A nanobody against adenosylcobinamide kinase

The surface that this nanobody covered on adenosylcobinamide kinase from Companilactobacillus was built mainly from helices and the loops beside them. It combined a glycine-rich loop bearing an arginine, several polar side chains, and a stretch of leucines and aromatic rings. Every structure and binding label here came from computed predictions of the interface, and nothing was measured.

Target sequence: MEHLIMVTGGSRSGKSEFAENLYSRDQSVCYIATGMVDRSDAEMTDRINKHQQRRSSQWSTEERYQDLAGFLNRSSDQYFLLDDATNMITNLFFDWVNHQIKDTDQSFDQFVEQMTSSQIDEVTSLIIQQWSHLLAVASRREKKLVIVTNEVGLGIVPATKLSRVLRDIYGSANKLIAHRSDQVWFVISGISQKIK

Starting nanobody: QVQLVESGGGLVQAGGSLRLSCAASGYTSRLLSMGWYRQAPGKERELVAGITFVFGETYYADSVKGRFTISRDNAKNTVYLQMNSLKPEDTAVYYCAAGYLPSPDYSYWGQGTQVTVSS

A model of the two together, with the target as the first chain:
């Protein structure tokens, strides 16, 4: 049974709309919003609520980027849309750096600029492990999971070390997700192509 | 927190040009995207242009493609909006936005700068 579907493409390619349309309007889908961080900004809260109105009233929303494997394991829902993997990874990376510096005088910038290859491998492995657990739970519990990602192409020159480190982690996660997915869709300019 | 300060707005005749600037200050080290929105009287705020830092992508509303150009100065955490061939319908308050995510999901907003294009 095909449970895992990856939908990838550039920013604003139409990939999220395509991913939503992989489900019918009358299905009960749990939308996992991974870009929501703990903010006290009332304008951001209002924007989140307006985005939720775009989806079917039968859909639910889970604002979460941590412990998605545990969440899926406990959920009674059968259909999930994860939007998106890149934001999940970004938030997990920021959490990891903040944990590394919390009892130090280092700034975020100083820490990232001085990260060794060993530290990059460590955080990459931790994030990939969370993805492996999530995908294993989805398969074991026979839940359908559509995952939206950003395609990391070749030839883009990252402007900062932060961007280069994140791009590499995104690429590693995308390879795992694509390998484990039953289908992979690439979306460009609102046009989709199945590539697996 | 991040503070965003827009500048460069003003009055200009149709066909003219303006260059908007948005300088970010505060905790700017985590910013991964910035962009410009605009809001005309009685209308909803709409995306004009944006730039992402990890993927290096730029994007534009259809109404401004070919006329507006977004660019970034990484050293100063500053983005610019070069607006050419301005039309009266470009009249709006222009807002800078920025976020910690590699997509256009912004957490921080400036106070806005007025652009008025006379016919």
């Amino acid at each position: 049974m095909e449970h895992l579907i990856m939908v990838t493409g550039g920013s604003r390619s139409g990939k999220s709309e395509f991913a939503e349309n992989l489900y019918s309007r009358d299905q009960s889908v749990c939308y996992i919003a991974t870009g929501m961080v703990d903010r006290s900004d009332a304008e951001m809260t209002d924007r989140i609520n307006k985005h939720q109105q775009r989806r079917s009233s039968q859909w639910s929303t889970e604002e979460r980027y941590q412990d998605l494997a545990g969440f899926l394991n406990r959920s009674s829902d059968q259909y999930f849309l994860l939007d998106d993997a890149t934001n999940m990874i970004t938030n997990l990376f920021f959490d990891w750096v903040n944990h590394q510096i919390k009892d130090t005088d280092q700034s975020f910038d100083q820490f990232v600029e001085q990260m060794t290859s060993s530290q990059i491998d460590e955080v990459t492995s931790l994030i990939i492990q969370q993805w492996s657990h999530l995908l294993a739970v989805a398969s074991r519990r026979e839940k359908k999971l559509v995952i939206v990602t950003n395609e990391v192409g070749l030839g883009i020159v990252p402007a900062t070390k932060l961007s280069r480190v994140l791009r590499d982690i995104y690429g590693s996660a995308n390879k795992l997700i694509a390998h484990r997915s039953d289908q992979v869709w690439f979306v460009i300019s609102g046009i989709s192509q199945k590539i697996k | 927190q991040v503070q965003l300060v827009e500048s460069g707005g003003g009055l200009v005749q149709a066909g003219g040009s303006l260059r908007l600037s948005c300088a970010a200050s505060g905790y700017t080290s985590r910013l991964l995207s910035m962009g410009w929105y605009r809001q005309a009287p009685g209308k909803e705020r709409e995306l004009v242009a944006g730039i992402t830092f990890v993927f290096g992508e730029t994007y534009y509303a259809d109404s401004v493609k070919g006329r507006f150009t977004i660019s970034r100065d990484n050293a100063k955490n500053t983005v610019y909006l070069q607006m050419n061939s301005l039309k009266p319908e470009d009249t709006a308050v222009y807002y800078c936005a920025a976020g910690y995510l590699p997509s256009p999901d912004y957490s921080y907003w400036g106070q806005g700068t007025q652009v008025t294009v006379s016919s």

Residues are numbered sequentially along each chain, without an antibody numbering scheme. At the start, the binder's CDR1 loop lay against target Phe94, Phe108, Asp109, Leu162 and Leu166. CDR2 reached from target Ser11 and Arg12 to Val152 and Tyr170, while CDR3 covered target Thr86, Asn87 and Thr90 and reached Arg47. A script chose replacements in the binder, and each variant was compared with the parent sequence, meaning the best design up to that point.

1. For Phe55→Leu, there was reason to expect much weaker binding than the parent sequence offered. In CDR2, the phenylalanine had rested against target Thr86, Asn150, Val152 and Tyr170, whereas the leucine variant could not be placed reliably on the target. Leucine is hydrophobic too, but smaller and without a flat ring, so it probably filled this site poorly.

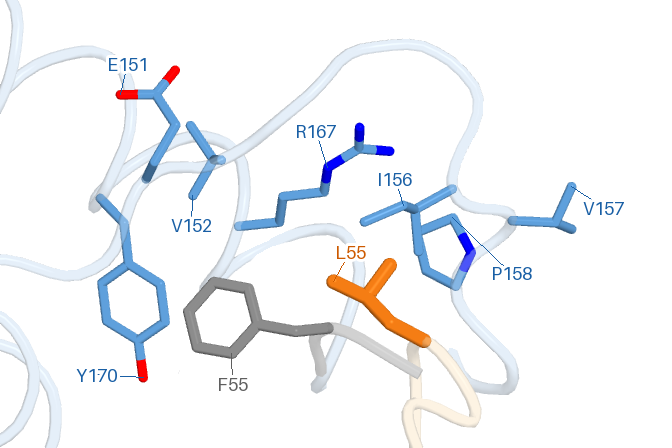
Phe55→Leu laid onto the earlier design's pose near target Val152, Ile156 and Tyr170, with the old side chain gray, the new one orange and target residues blue. The close-ups each come from a single predicted structure, whose polar contacts are dashed; the description keeps to bonds found in a majority of the models.

2. With Tyr59→Met + Tyr100→Arg + Leu101→Phe, the prediction was that the binder might well bind far less avidly. Tyr59 in CDR2 had leaned on target Arg12. In CDR3, Tyr100 had only grazed target Thr90 and Phe94, and Leu101 had met target Gly35 and Asn87. No dependable pose emerged, so the loss could not be assigned to any one replacement.

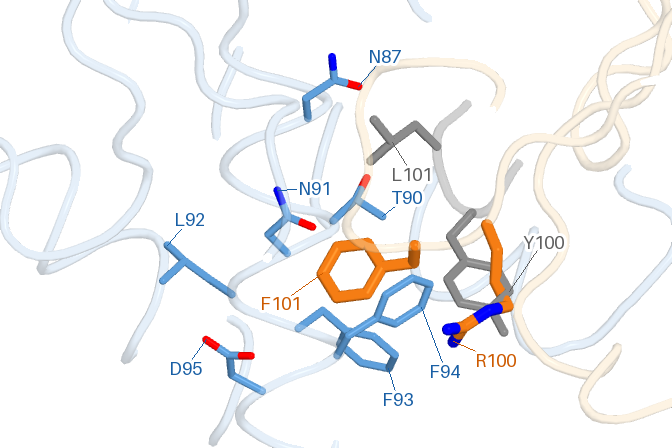
Leu101→Phe and Tyr100→Arg laid onto the earlier design's pose, near target Asn87, Thr90, Asn91 and Phe94.

3. Leu32→Ile + Leu101→Gly was flagged in the prediction as probably far looser than the parent sequence. Leu32 in CDR1 had nestled against target Leu162 and Leu166, and Leu101 against target Gly35 and Asn87. The variant's placement was uncertain. Isoleucine branches closer to the backbone, while glycine removes the side chain and makes a loop more flexible, and either could have spoiled the fit.

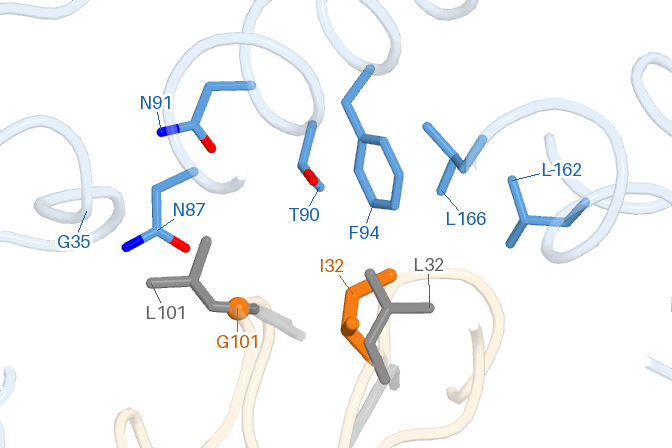
Leu32→Ile and Leu101→Gly, with target Gly35, Asn87, Leu162 and Leu166.

4. Bearing Phe55→Trp + Ser103→Thr, the binder was predicted to bind more strongly. Tryptophan kept all four of the phenylalanine's target partners while offering a broader ring. In CDR3, Ser103 had hardly reached target Asn87, but threonine formed a hydrogen bond with it, perhaps because its methyl group helped orient the hydroxyl. Binder Glu57 also settled against target Gly10 and Ser11, and binder Leu101 against target Thr90. Both replacements were carried forward, their separate contributions unknown.

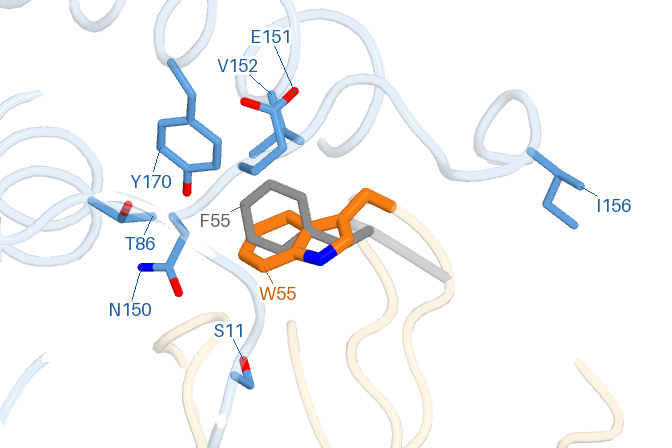
Phe55→Trp, with target Thr86, Asn150, Val152 and Tyr170.

5. For Thr52→Asp + Tyr59→Trp, there was reason to expect much weaker binding. Both positions lay in CDR2, where Thr52 had made no lasting target contact and Tyr59 had lain against target Ser11 and Arg12. The model found no convincing arrangement for this variant, leaving open whether the new charge or the bulkier ring was responsible.

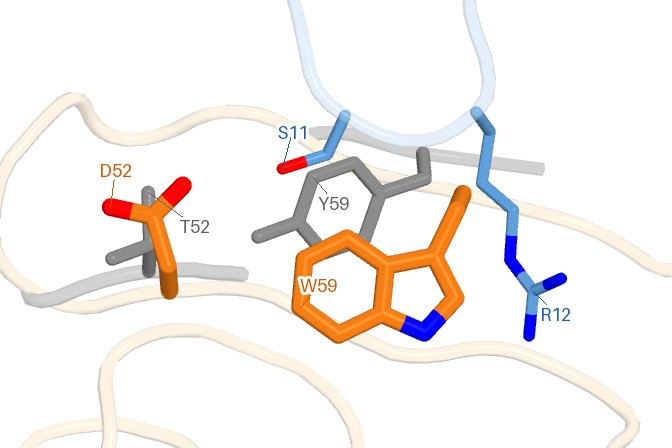
Tyr59→Trp and Thr52→Asp, with target Ser11 and Arg12.

6. With Leu101→Phe + Pro104→Glu + Asp105→Asn, all in CDR3, the binder might well bind more avidly, according to the prediction. Phenylalanine kept the leucine's contacts with target Gly35, Asn87 and Thr90 and added Asn91. Pro104 had held no stable contact in the parent sequence, whereas glutamate formed a salt bridge with the positively charged target Arg12. Asn105 gave up the aspartate's contact with target Arg47 and its hydrogen bond to Asn87, only skimming the surface. The gains apparently outweighed those losses, and all three were kept.

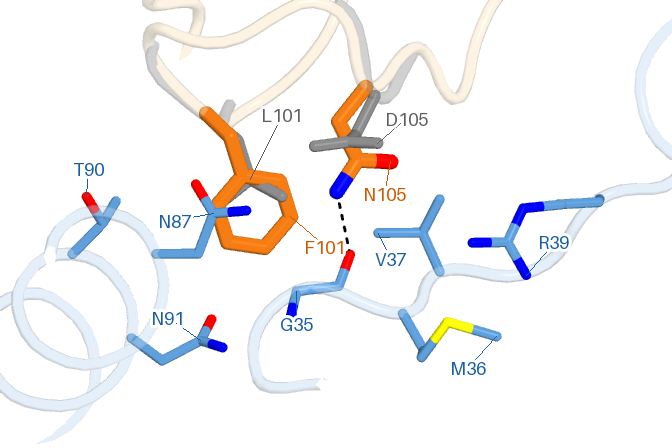
Leu101→Phe and Asp105→Asn, with target Gly35, Met36, Asn87, Thr90 and Asn91.

7. Ser29→Asn came out as probably looser in predicted binding than the parent sequence. Both side chains at this CDR1 position touched target Asp109 and hydrogen-bonded to it, so the contacts did not explain the decline. Serine stayed.

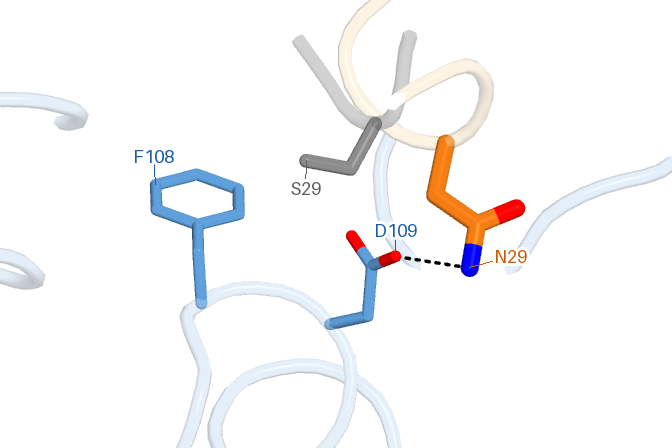
Ser29→Asn, with target Phe108 and Asp109.

8. Bearing Tyr100→Glu, the binder was computed to bind more strongly, and this became the parent sequence. Like the tyrosine before it, the glutamate only brushed target Thr90 and Phe94 from CDR3. The gain belonged to this one replacement, but no new contact accounted for it. An effect on overall charge or loop shape was possible.

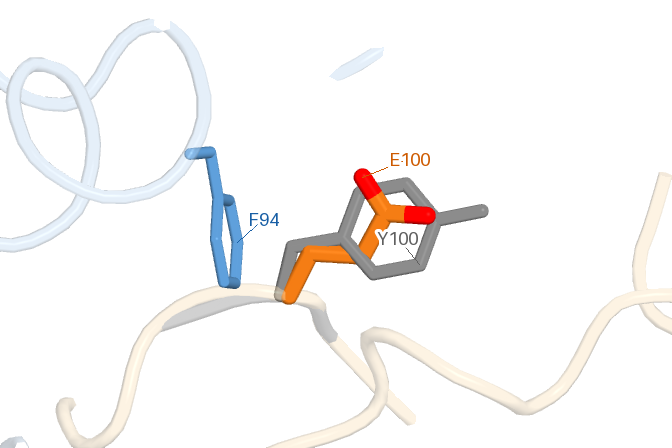
Tyr100→Glu, with target Phe94.

9. For Leu32→Tyr + Glu57→Asp + Glu104→Asp, there was reason to expect far weaker binding. Leu32 had sat among target Phe94, Leu162 and Leu166. Glu57 had hydrogen-bonded to both the backbone and side chain of target Ser11, and Glu104 had paired with target Arg12. The variant had no trustworthy pose. Tyrosine may have crowded the hydrophobic patch, or the aspartates, each one carbon shorter than glutamate, may have been poorly placed.

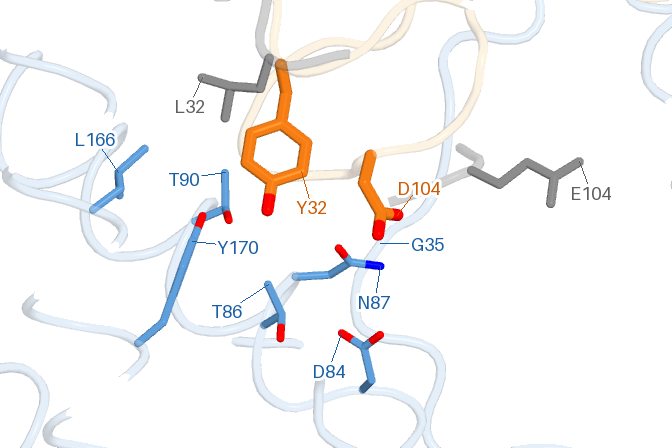
Leu32→Tyr and Glu104→Asp laid onto the earlier design's pose, near target Asp84, Thr86, Leu166 and Tyr170.

10. With Phe101→Leu + Thr103→Ser, the binder might well bind less avidly, the model predicted. Both CDR3 positions had returned to their starting residues. Leucine lost target Asn91, and serine lost the hydrogen bond and packing with target Asn87, making only a faint contact with Ser11. Binder Pro102 also left target Tyr170, although binder Glu104 packed closer to target Arg12. A less securely anchored loop was a plausible explanation.

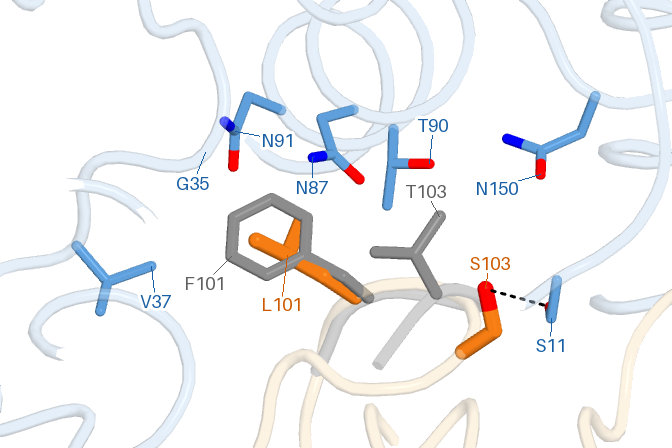
Phe101→Leu and Thr103→Ser, with target Ser11, Asn87, Thr90 and Asn91.

11. Ser29→Leu + Thr103→Arg was flagged as probably much looser in modelled binding. In the parent sequence, Ser29 had lightly touched target Phe108, Asp109 and Leu162, while Thr103 had been hydrogen-bonded to target Asn87. Both small hydroxyl-bearing side chains gave way to larger ones, and no reliable pose remained. Crowding at either position was conceivable.

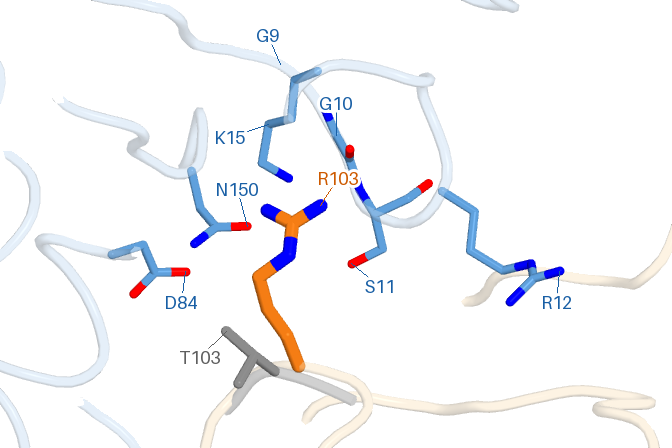
Thr103→Arg laid onto the earlier design's pose, near target Ser11, Arg12, Lys15 and Asp84.

12. Bearing Phe101→Leu + Tyr106→Phe, the binder was predicted to bind with about unchanged strength, and the parent sequence was retained. Leucine traded target Asn91 for Val37, and binder Pro102 lost target Thr86. Neither ring at CDR3 position 106 made a persistent contact. Unless Phe106 was compensating, leucine served about as well as phenylalanine at 101, which pointed to Thr103→Ser as the likelier cause of the decline in variant 10.

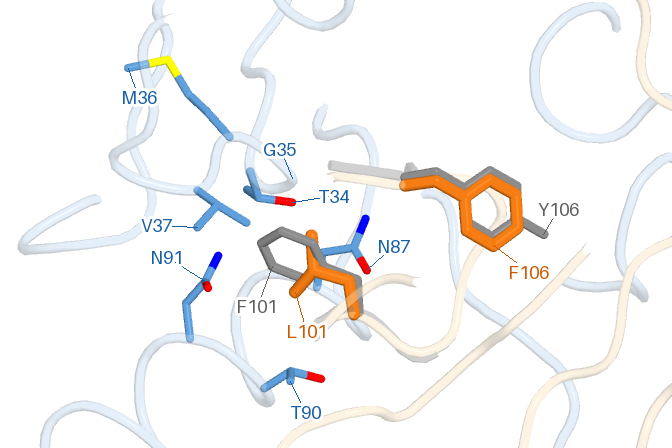
Phe101→Leu and Tyr106→Phe, with target Gly35, Val37, Asn87 and Asn91.

13. For Gly56→Arg, there was reason to expect weaker binding. This CDR2 glycine had scarcely met target Ile156, whereas arginine lay against Ile156 and Pro158 and hydrogen-bonded to the backbone of Val157. Binder Glu104 also gained packing on target Arg12, but binder Glu57 lost target Gly10 and binder Pro102 lost target Thr90. The new contacts may have come at the cost of a backbone shape that glycine adopts more easily.

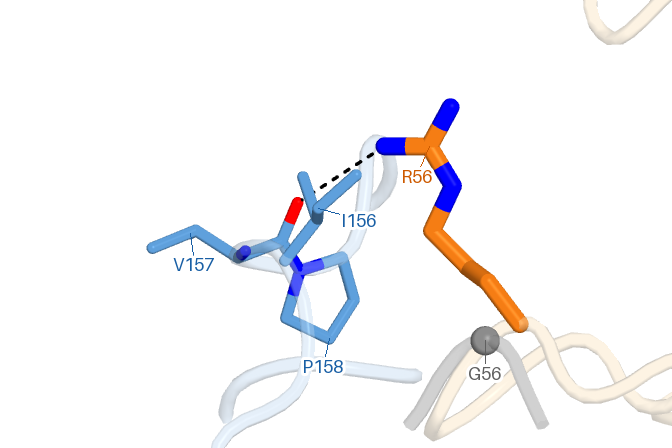
Gly56→Arg, with target Ile156, Val157 and Pro158.

14. With Thr52→Asp alone, the prediction was that the binder might well bind more avidly, and the aspartate was carried forward. Neither residue held a regular target contact, so the effect was presumably indirect, perhaps through the shape of CDR2. Binder Glu57 gained target Val152, while binder Leu32, Trp55 and Pro102 lost target Phe94, Thr86 and Thr90, respectively. These shifts did not explain the gain. The result cast suspicion on Tyr59→Trp in variant 5, although the parent sequence had changed since then.

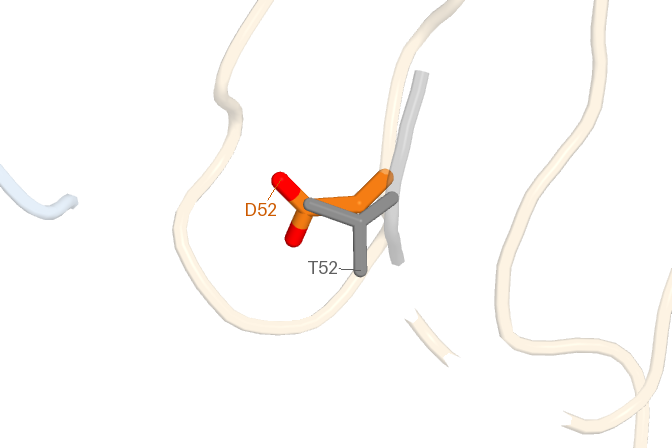
Thr52→Asp, with no target residue close enough to be drawn.

15. Asp52→Thr + Thr103→Ser + Glu104→Asp came out as probably far looser in predicted binding. Position 52 remained clear of the target, but the preceding gain had been undone. Serine lost the threonine's packing on target Thr86 and its hydrogen bond to Asn87. Asp104 still formed the salt bridge with target Arg12, so that pairing alone did not preserve the result. Smaller shifts elsewhere went both ways, and the blame could not be divided.

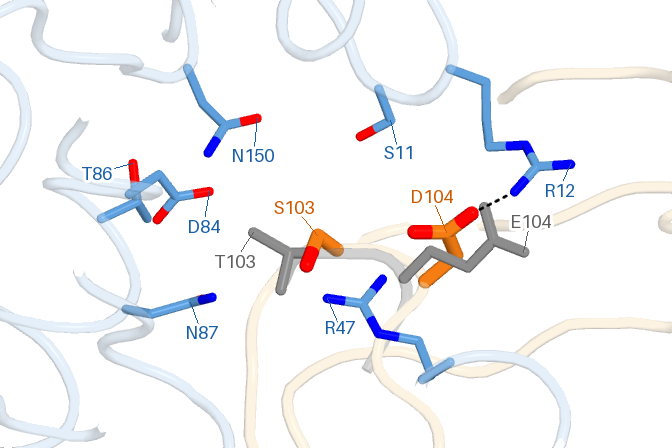
Thr103→Ser and Glu104→Asp, with target Arg12, Thr86 and Asn87.

16. Bearing Trp55→Phe + Glu104→Pro, the binder was expected to bind far less strongly. Phenylalanine kept target Asn150, Val152 and Tyr170 and regained Thr86, but the hydrogen bond between the backbones of binder residue 55 and target Ile156 disappeared. Proline, being uncharged, could not maintain the salt bridge and only grazed target Arg12. Binder Glu57 also lost target Val152. Two polar anchors had gone together, and either may have mattered.

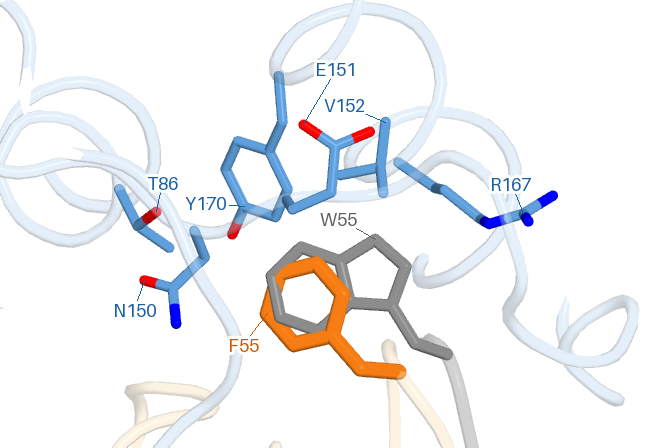
Trp55→Phe, with target Thr86, Asn150, Val152 and Tyr170.

17. For Arg30→His, there was reason to expect much weaker binding. Both residues packed from CDR1 against target Phe94 and Phe108. Arginine's long, positively charged side chain may have suited those rings better than the shorter, mostly neutral histidine. Farther away, binder Trp55 lost its backbone hydrogen bond to target Ile156 but gained Arg167, and CDR3 picked up target Val37 and Gly35. The contacts did not fully explain so large a drop.

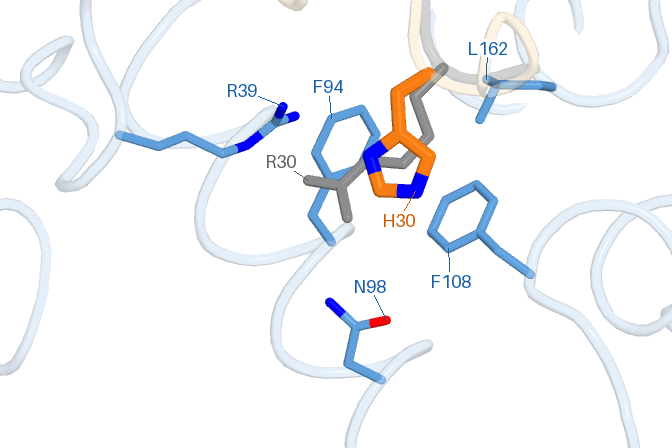
Arg30→His, with target Phe94, Asn98 and Phe108.

18. With Tyr27→Glu + Leu32→Val + Phe53→Leu, the binder might well bind far less avidly, by the model's prediction. Tyr27 in CDR1 had made no sustained target contact, Leu32 had packed against target Leu162 and Leu166, and the backbone of Phe53 in CDR2 had hydrogen-bonded to target Ser163. The variant could not be positioned with confidence. Valine may have been too short, or the lost rings may have supported the loops.

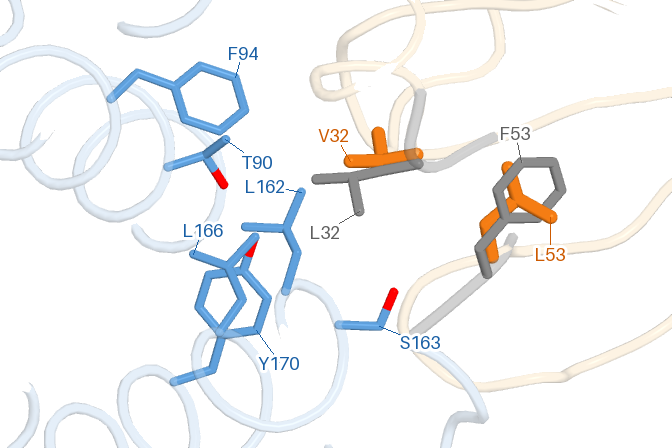
Leu32→Val and Phe53→Leu, with target Leu162, Ser163 and Leu166.

The best design overall was variant 14, which had a confidently modelled interface and was predicted to bind far better than the starting nanobody. It carried Thr52→Asp + Phe55→Trp + Tyr100→Glu + Leu101→Phe + Ser103→Thr + Pro104→Glu + Asp105→Asn.

Final nanobody: QVQLVESGGGLVQAGGSLRLSCAASGYTSRLLSMGWYRQAPGKERELVAGIDFVWGETYYADSVKGRFTISRDNAKNTVYLQMNSLKPEDTAVYYCAAGEFPTENYSYWGQGTQVTVSS

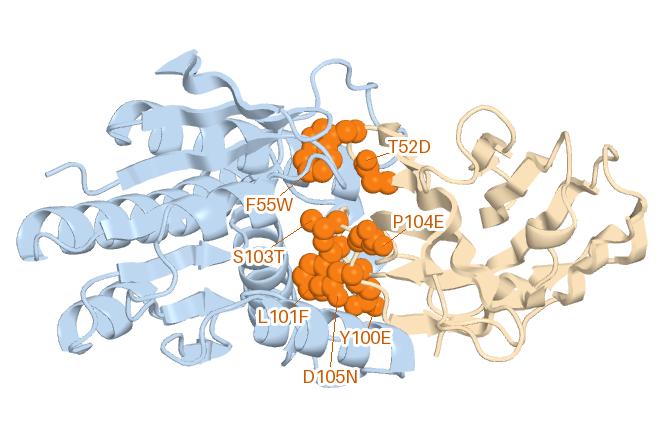
The whole final complex, with the target pale blue, the binder pale orange and the side chains that differ from the start as orange spheres.

What the predictions favored against this target was hydrophobic packing held in place by a few polar anchors. In CDR2, that meant a large aromatic residue at binder position 55 against target Asn150, Val152 and Tyr170, with Glu57 bonded to target Ser11 and Tyr59 lying on Arg12. In CDR3, it meant phenylalanine or probably leucine at 101 over target Asn87 and Thr90, threonine at 103 bonded to Asn87, and glutamate at 104 facing Arg12. In CDR1, it meant serine at 29 beside target Asp109, arginine at 30 on Phe94 and Phe108, and leucine at 32 on Leu162 and Leu166. Acidic residues at binder positions 52 and 100 each helped, for reasons the contacts did not reveal.

The predictions argued against the single replacements Phe55→Leu, Arg30→His, Ser29→Asn and Gly56→Arg, even where contacts were kept or added. Every variant that altered binder Leu32 or Tyr59, or replaced Thr103, also fared worse, although always alongside other replacements, so those residues were best left in place on more tentative grounds.